Q: What are the starting sequences, and how does the binder sit on its target?

A: The target is the bacterial UPF0102 protein D9O50_07870: MTECNDGGGAGSARRTSTARQVAGDGAEDRALAYLQQQGLRLCTRNFRCKAGEIDLIMNERVNAHDTLVFIEVRKRSSMRYGGAAGSVTPAKQARLIRAAHWYLARYRTMPPCRFDVIAFEREEMSWLKNAFAAA

The starting design is a 64-residue minibinder: MKEEKIKKIYEILEKARKEASPPVYNFILSLARAAEKALEEGMDEEMFEELLKSAEEFFEKYKR

Co-folded model of the target and the binder:
């Protein structure tokens, strides 16, 4: 079992949901709760490796088909006029894809997967499916 | 040169098109597109070489 550096977070949280963390920012917690409400199941949170970090890695099961979903959560954009709220820069996309590659190393057979973005603009949340891996 | 670097990643993509399953090809395609756009926006050469290496390793792992 090859896992990147996610052990530290698990030890401090102890399986407790985000209840104690609600006093803080909570954008990632809100994204997770929303996606769980939509039926996705959490695989790993705050996955870190030498190639980068992925905020949420979740599984979507539709009609007995599983898809691994790599999720970037964007809390706020002070440069919203220069880019769409759901748009992730090419450099960030490349880093996310590299980090996903590290995570995928644990699978013998390539699972179906995609990259999603959860974008927060003020109080409004948007879920952009297949934000940059829609080949 | 940016053109040479872009050519290298597309060579890997062409191998994947011939030798890898569609999901593997699509993943490498996504990496190639992101890398190309990032080079246009100023990604440094070291990061691009790491992306290229990642594409090669990914292809070799899954090129059943």
């Amino acid at each position: 079992m090859t896992e990147c550096n996610d052990g530290g977070g698990a030890g401090s949280a102890r399986r407790t949901s985000t209840a104690r963390q609600v006093a803080g920012d909570g954008a990632e917690d809100r994204a997770l709760a929303y996606l769980q409400q939509q039926g996705l199941r959490l695989c790993t949170r705050n996955f870190r490796c030498k190639a980068g970090e992925i905020d949420l890695i979740m599984n979507e099961r539709v009609n007995a088909h599983d898809t691994l979903v790599f999720i970037e959560v964007r809390k706020r954009s002070s440069m919203r006029y220069g880019g769409a709220a759901g748009s992730v820069t090419p450099a960030k996309q490349a880093r996310l894809i590299r980090a996903a590659h590290w995570y995928l190393a644990r699978y013998r057979t390539m699972p179906p997967c995609r990259f999603d973005v959860i974008a927060f603009e003020r109080e409004e949340m948007s879920w952009l499916k297949n934000a940059f891996a829609a080949a | 040169m940016k053109e040479e670097k872009i050519k290298k990643i597309y060579e890997i993509l062409e191998k994947a098109r011939k030798e890898a399953s569609p999901p593997v090809y699509n993943f490498i395609l996504s990496l190639a597109r992101a890398a190309e756009k990032a080079l246009e926006e100023g990604m440094d050469e070291e990061m691009f070489e790491e992306l290229l290496k990642s594409a090669e390793e990914f292809f070799e792992k899954y090129k059943r």

Every structure and binding effect described here is a computational prediction, not a measurement. The binder lays its second and third helices against the target helix spanning P90 to R106, and against nearby loop and strand residues. Its F27 nestles among nonpolar target side chains, its E50 pairs with target R98, and its K61 and Y62 hydrogen-bond to target backbone. Each swap is made in the binder, on the current lead.

Q: What does A34→L do?

A: It comes out behind in the prediction. The alanine, in the second helix, only grazes target P90, Q93, A94 and I97, and with leucine the complex has no reliable placement. The space may be too tight for a larger side chain.

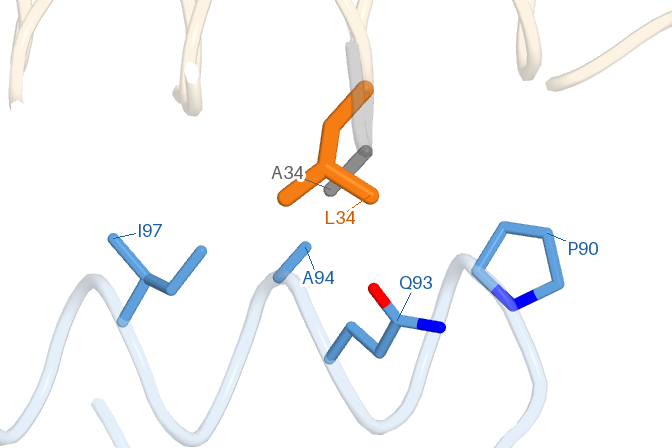
A34→L beside target P90, Q93, A94 and I97, with the old side chain gray, the new one orange and target residues blue. Only one of the repeated predictions is pictured each time, with dashes for its possible hydrogen bonds; the text follows the consensus of the predictions, so the two can differ.

Q: And L39→A?

A: This variant comes out far ahead and becomes the current lead. Neither side chain at this second-helix position keeps a steady hold on the target. Elsewhere, binder F27 gains target H101, while binder S30 loses target A133. The helices may settle differently, but the contacts leave so large a gain unexplained.

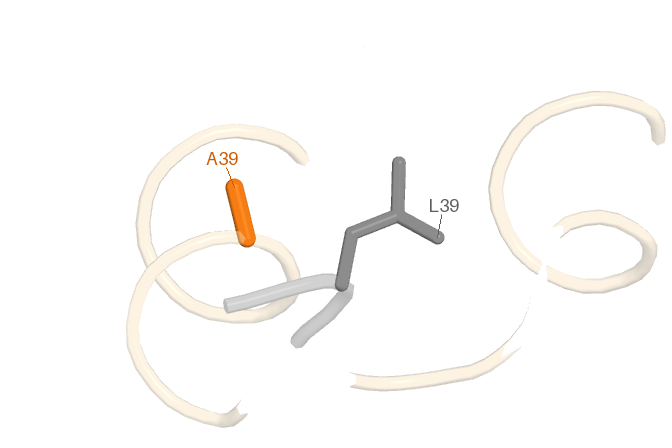
L39→A, with no target residue near enough to draw.

Q: With A39 in place, how does F27→R fare?

A: The prediction puts it far behind. From the second helix, the phenylalanine fills a largely nonpolar pocket formed by target I97, A100, H101, L104, M110, C113 and F115. Arginine yields no dependable pose, probably because a charge is costly to bury there.

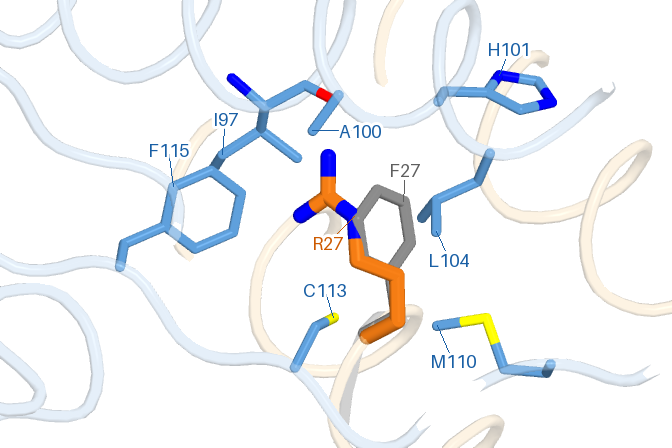
F27→R laid onto the earlier design's pose, amid target I97, A100, H101, L104, M110, C113 and F115.

Q: What about S54→D?

A: It comes out behind. The third-helix serine hydrogen-bonds to target H101, whereas aspartate forms a salt bridge with target R98, and binder L29 picks up target A134. The new charge pair apparently does not make up for replacing a small, neutral neighbor of the histidine.

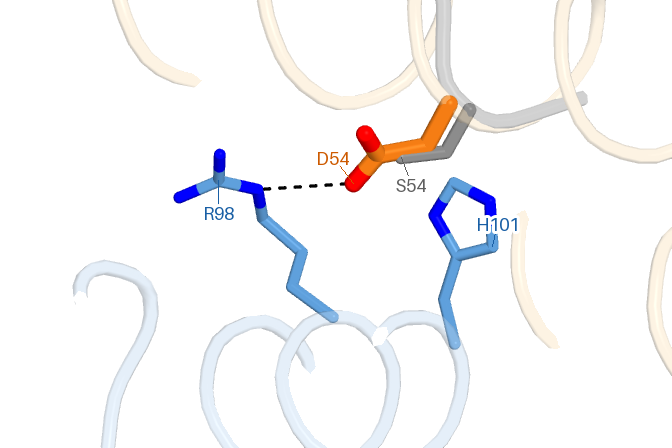
S54→D near target R98 and H101.

Q: Where does P23→K land?

A: Far behind the current lead. Both proline and lysine rest against target M110, P111 and P112, so the contacts do not account for the drop. Proline's rigid ring may help shape the start of the second helix and suit this nonpolar loop.

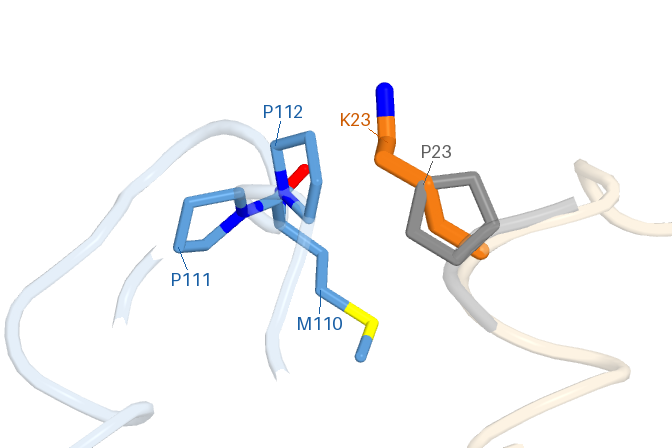
P23→K against target M110, P111 and P112.

Q: What happens with Y62→K?

A: This variant falls far behind in the prediction. Near the end of the third helix, tyrosine lies against target T109 and M110 and hydrogen-bonds to the backbone of target L104 and Y107. Lysine leaves the pose uncertain, suggesting that a flexible, charged chain cannot replace a flat ring tipped with a hydroxyl.

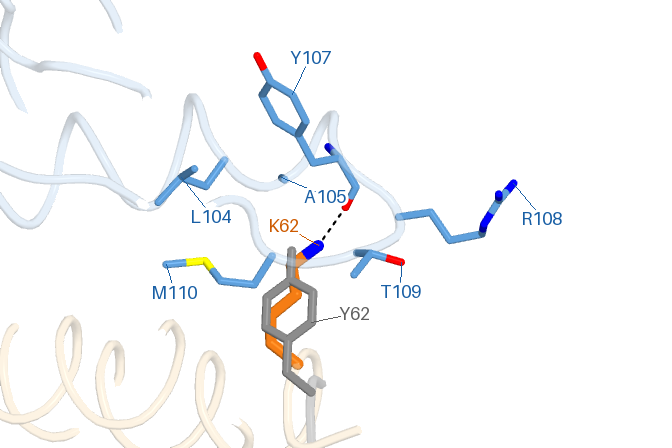
Y62→K beside target L104, Y107, T109 and M110.

Q: And E50→D?

A: It comes out about level, and the current lead stays. Both acids reach from the third helix to touch target R98 and form a salt bridge with it. The pairing seems to tolerate a shorter side chain.

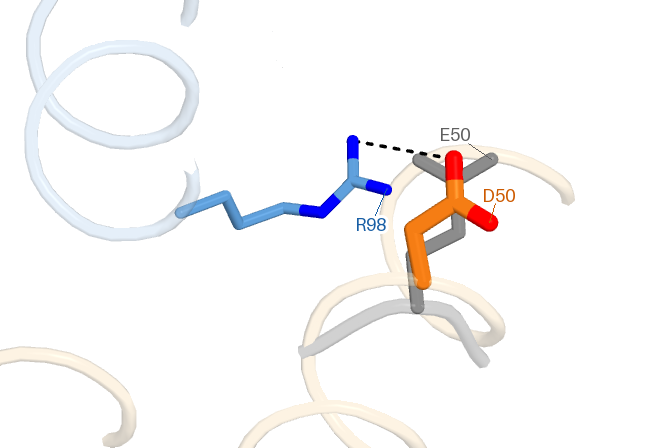
E50→D next to target R98.

Q: How does R33→V compare?

A: The prediction places it behind. The second-helix arginine just brushes target F132 and A133, while valine settles against target A134. That contact brings no net benefit, perhaps because branching close to the backbone makes valine a poorer helix former.

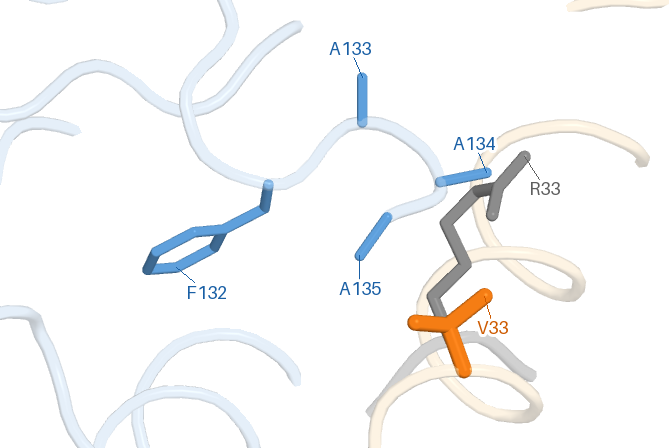
R33→V near target F132, A133, A134 and A135.

Q: What comes of K37→V?

A: It ends up far behind. Lysine extends from the second helix to lie against target P90, and with valine no placement is trustworthy. Valine may lack the reach to cover the proline ring, and it has no polar tip.

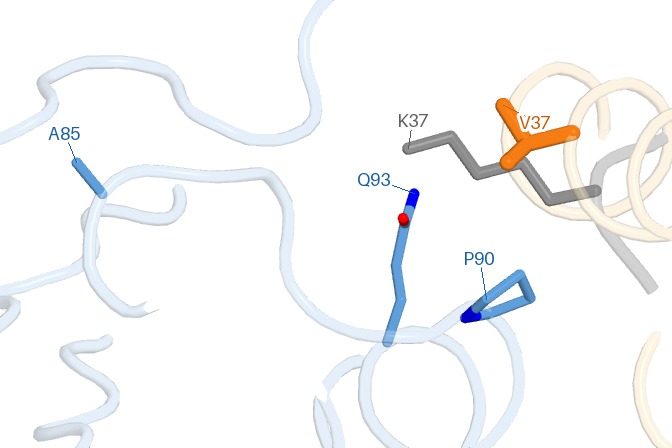
K37→V near target A85, P90 and Q93.

Q: And A38→I?

A: This one comes out ahead and takes over as the current lead. Alanine, late in the second helix, hardly reaches target P90, but isoleucine sits against it. The added hydrocarbon plausibly closes a gap beside the nonpolar ring.

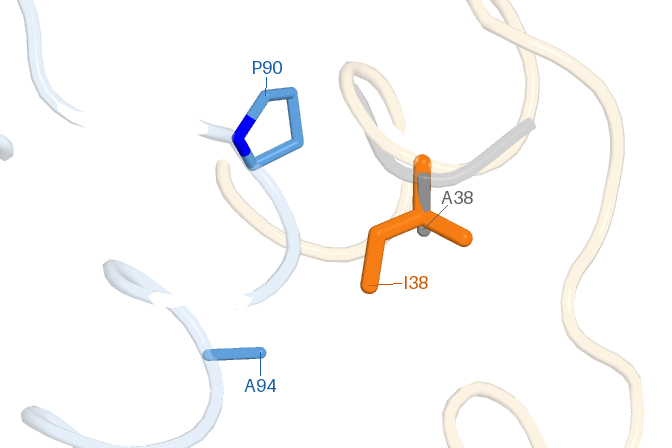
A38→I beside target P90 and A94.

Q: What does S54→D do on the lead carrying A39 and I38?

A: Here it comes out far behind. Serine rests against target H101, and aspartate keeps that contact while adding a salt bridge to target R98. As before, the bridge brings no net gain. A carboxylate may be awkward to bury here, especially with binder E50 already serving that arginine.

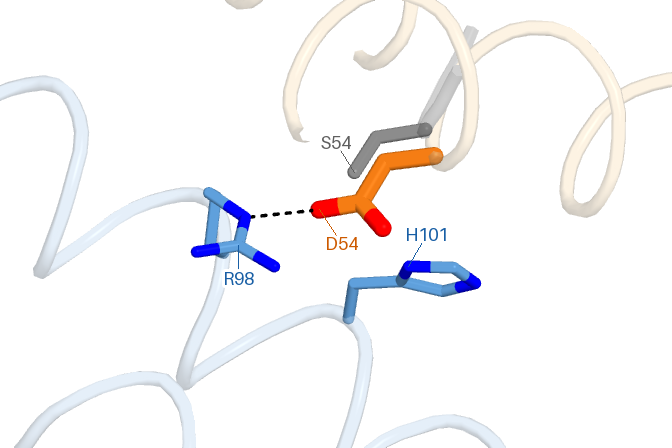
S54→D in the design carrying I38, with target R98 and H101.

Q: What about F27→N?

A: The prediction leaves it far behind. Asparagine hydrogen-bonds to target H101 and still touches M110, but gives up the rest of the pocket. Other contacts shift too: binder K37 loses a hydrogen bond to target Q93, and binder K61 loses its bond to the backbone of target A105. Together with the arginine result, this suggests the pocket needs nonpolar bulk.

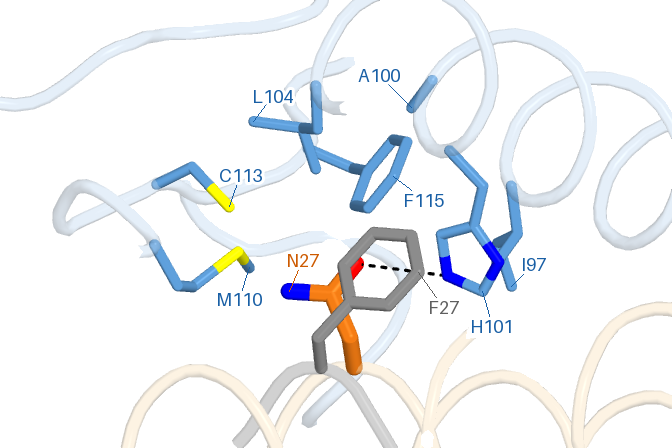
F27→N amid target I97, A100, H101, L104, M110, C113 and F115.

Q: How does E41→L fare?

A: It comes out behind. Glutamate and leucine both touch target P90 from the end of the second helix, so the contacts offer no clear reason. A partly exposed position may simply suit a charged side chain better.

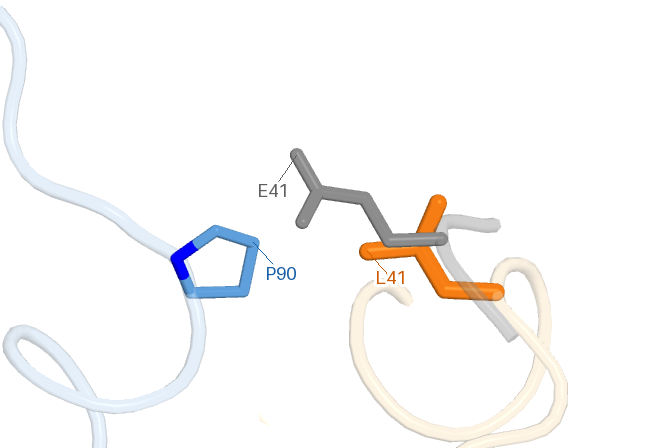
E41→L next to target P90.

Q: And R33→S?

A: Serine finishes behind in the prediction. In the current lead, arginine lies against target A134, while serine only skims target Q93 and F132. Both replacements tried here are shorter, uncharged and less helix-friendly than arginine, and any of those differences could matter.

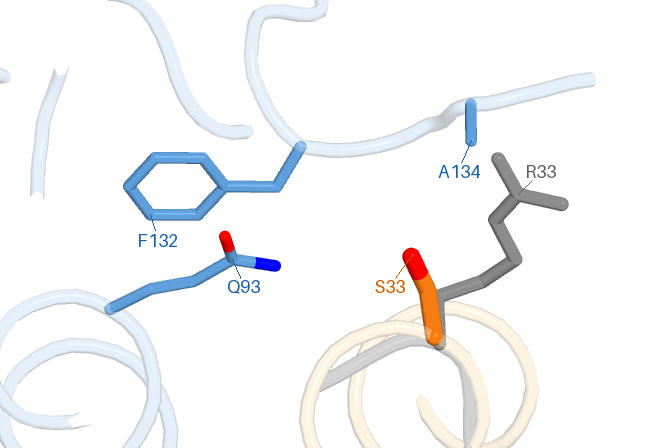
R33→S near target Q93, F132 and A134.

Q: What does F58→H change?

A: It comes out roughly even, so it is not carried forward. Histidine keeps the third-helix phenylalanine's contacts with target H101, L104 and M110 and adds a hydrogen bond to H101. Binder E57 also bonds to that target histidine, while binder K61 loses its hydrogen bond to target A105. The gains and losses may cancel.

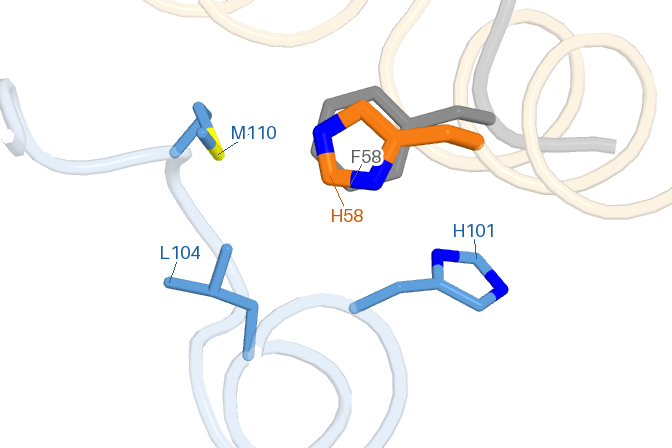
F58→H beside target H101, L104 and M110.

Q: Where does L51→D end up?

A: Far behind in the prediction. Leucine, in the third helix, lies against target A94 and R98, and aspartate gives no convincing pose. Despite the nearby positive charge, this spot seems to need hydrocarbon against the alanine and the arginine's stem.

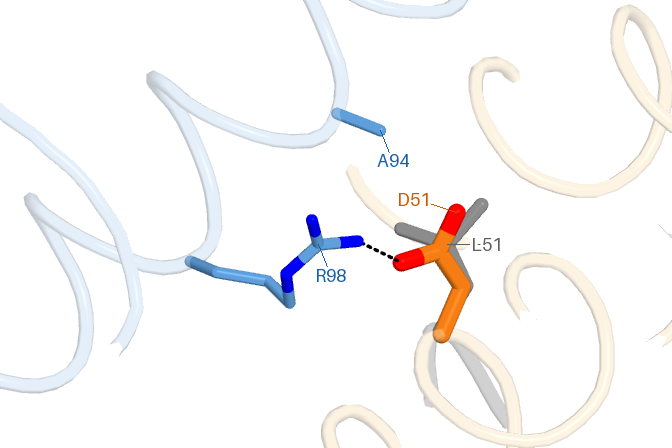
L51→D near target A94 and R98.

Q: What about F58→T?

A: It comes out far ahead and is the new current lead. Threonine trades the ring's packing against target H101, L104 and M110 for a hydrogen bond to H101. Binder E57 comes to rest on that histidine, and binder F27 loses target C113. Since F58→H also makes the hydrogen bond and only draws level, threonine's smaller size may be what helps, perhaps by easing crowding.

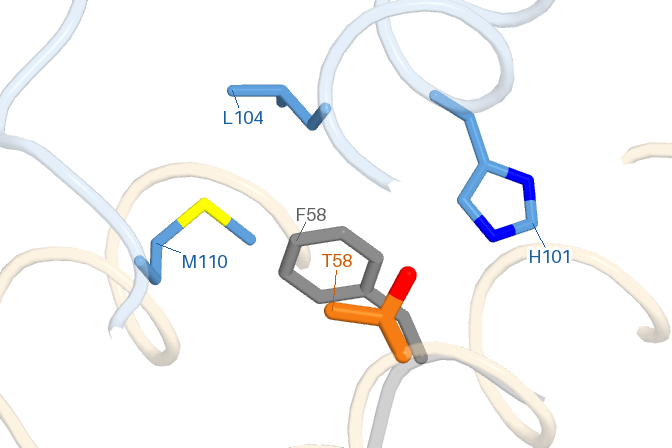
F58→T beside target H101, L104 and M110.

Q: With T58 in place, how does L51→F do?

A: The prediction has it far behind. Phenylalanine touches target A94 and R98 just as leucine does, but binder S30 loses target I97, and binder A34 and M47 both lose target A94. The larger ring probably props the surfaces apart. With the aspartate result, this points to a need for both nonpolar character and the right size.

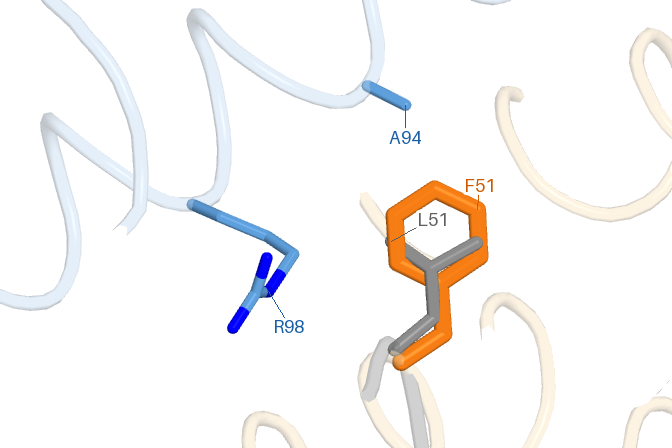
L51→F against target A94 and R98.

Q: Which design is best overall?

A: The one carrying A38→I + L39→A + F58→T, which comes out far ahead of the start and has a confidently predicted interface. Its sequence is: MKEEKIKKIYEILEKARKEASPPVYNFILSLARAAEKIAEEGMDEEMFEELLKSAEETFEKYKR

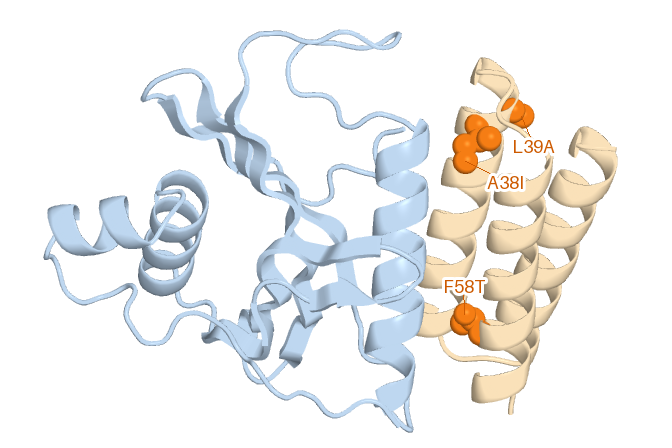
The whole final complex, with the target pale blue, the binder pale orange and the side chains that differ from the start as orange spheres.

Q: What does this target want from a binder?

A: The predictions favor a nonpolar anchor, F27, in the pocket around target I97, L104, M110 and F115. Binder P23 suits the target's M110–P112 loop, and binder Y62 supplies both a ring and hydrogen bonds to the backbone of target L104 and Y107. Around target P90, they favor I38 for packing, flanked by the long, charged K37 and E41.

Facing target A94, the binder does best with a small A34 and a medium, nonpolar L51. Target R98 accepts either acid at binder position 50, while target H101 is best met by the small hydroxyl side chains of S54 and T58. Arginine is preferred at binder position 33, and alanine at 39 helps without a steady target contact.

The predictions argue against polar or charged replacements at binder positions 27 and 51, extra bulk at 34 and 51, aspartate at 54, lysine at 23 or 62, valine at 37 and leucine at 41. On this surface, a new salt bridge or hydrogen bond is not enough by itself to improve predicted binding.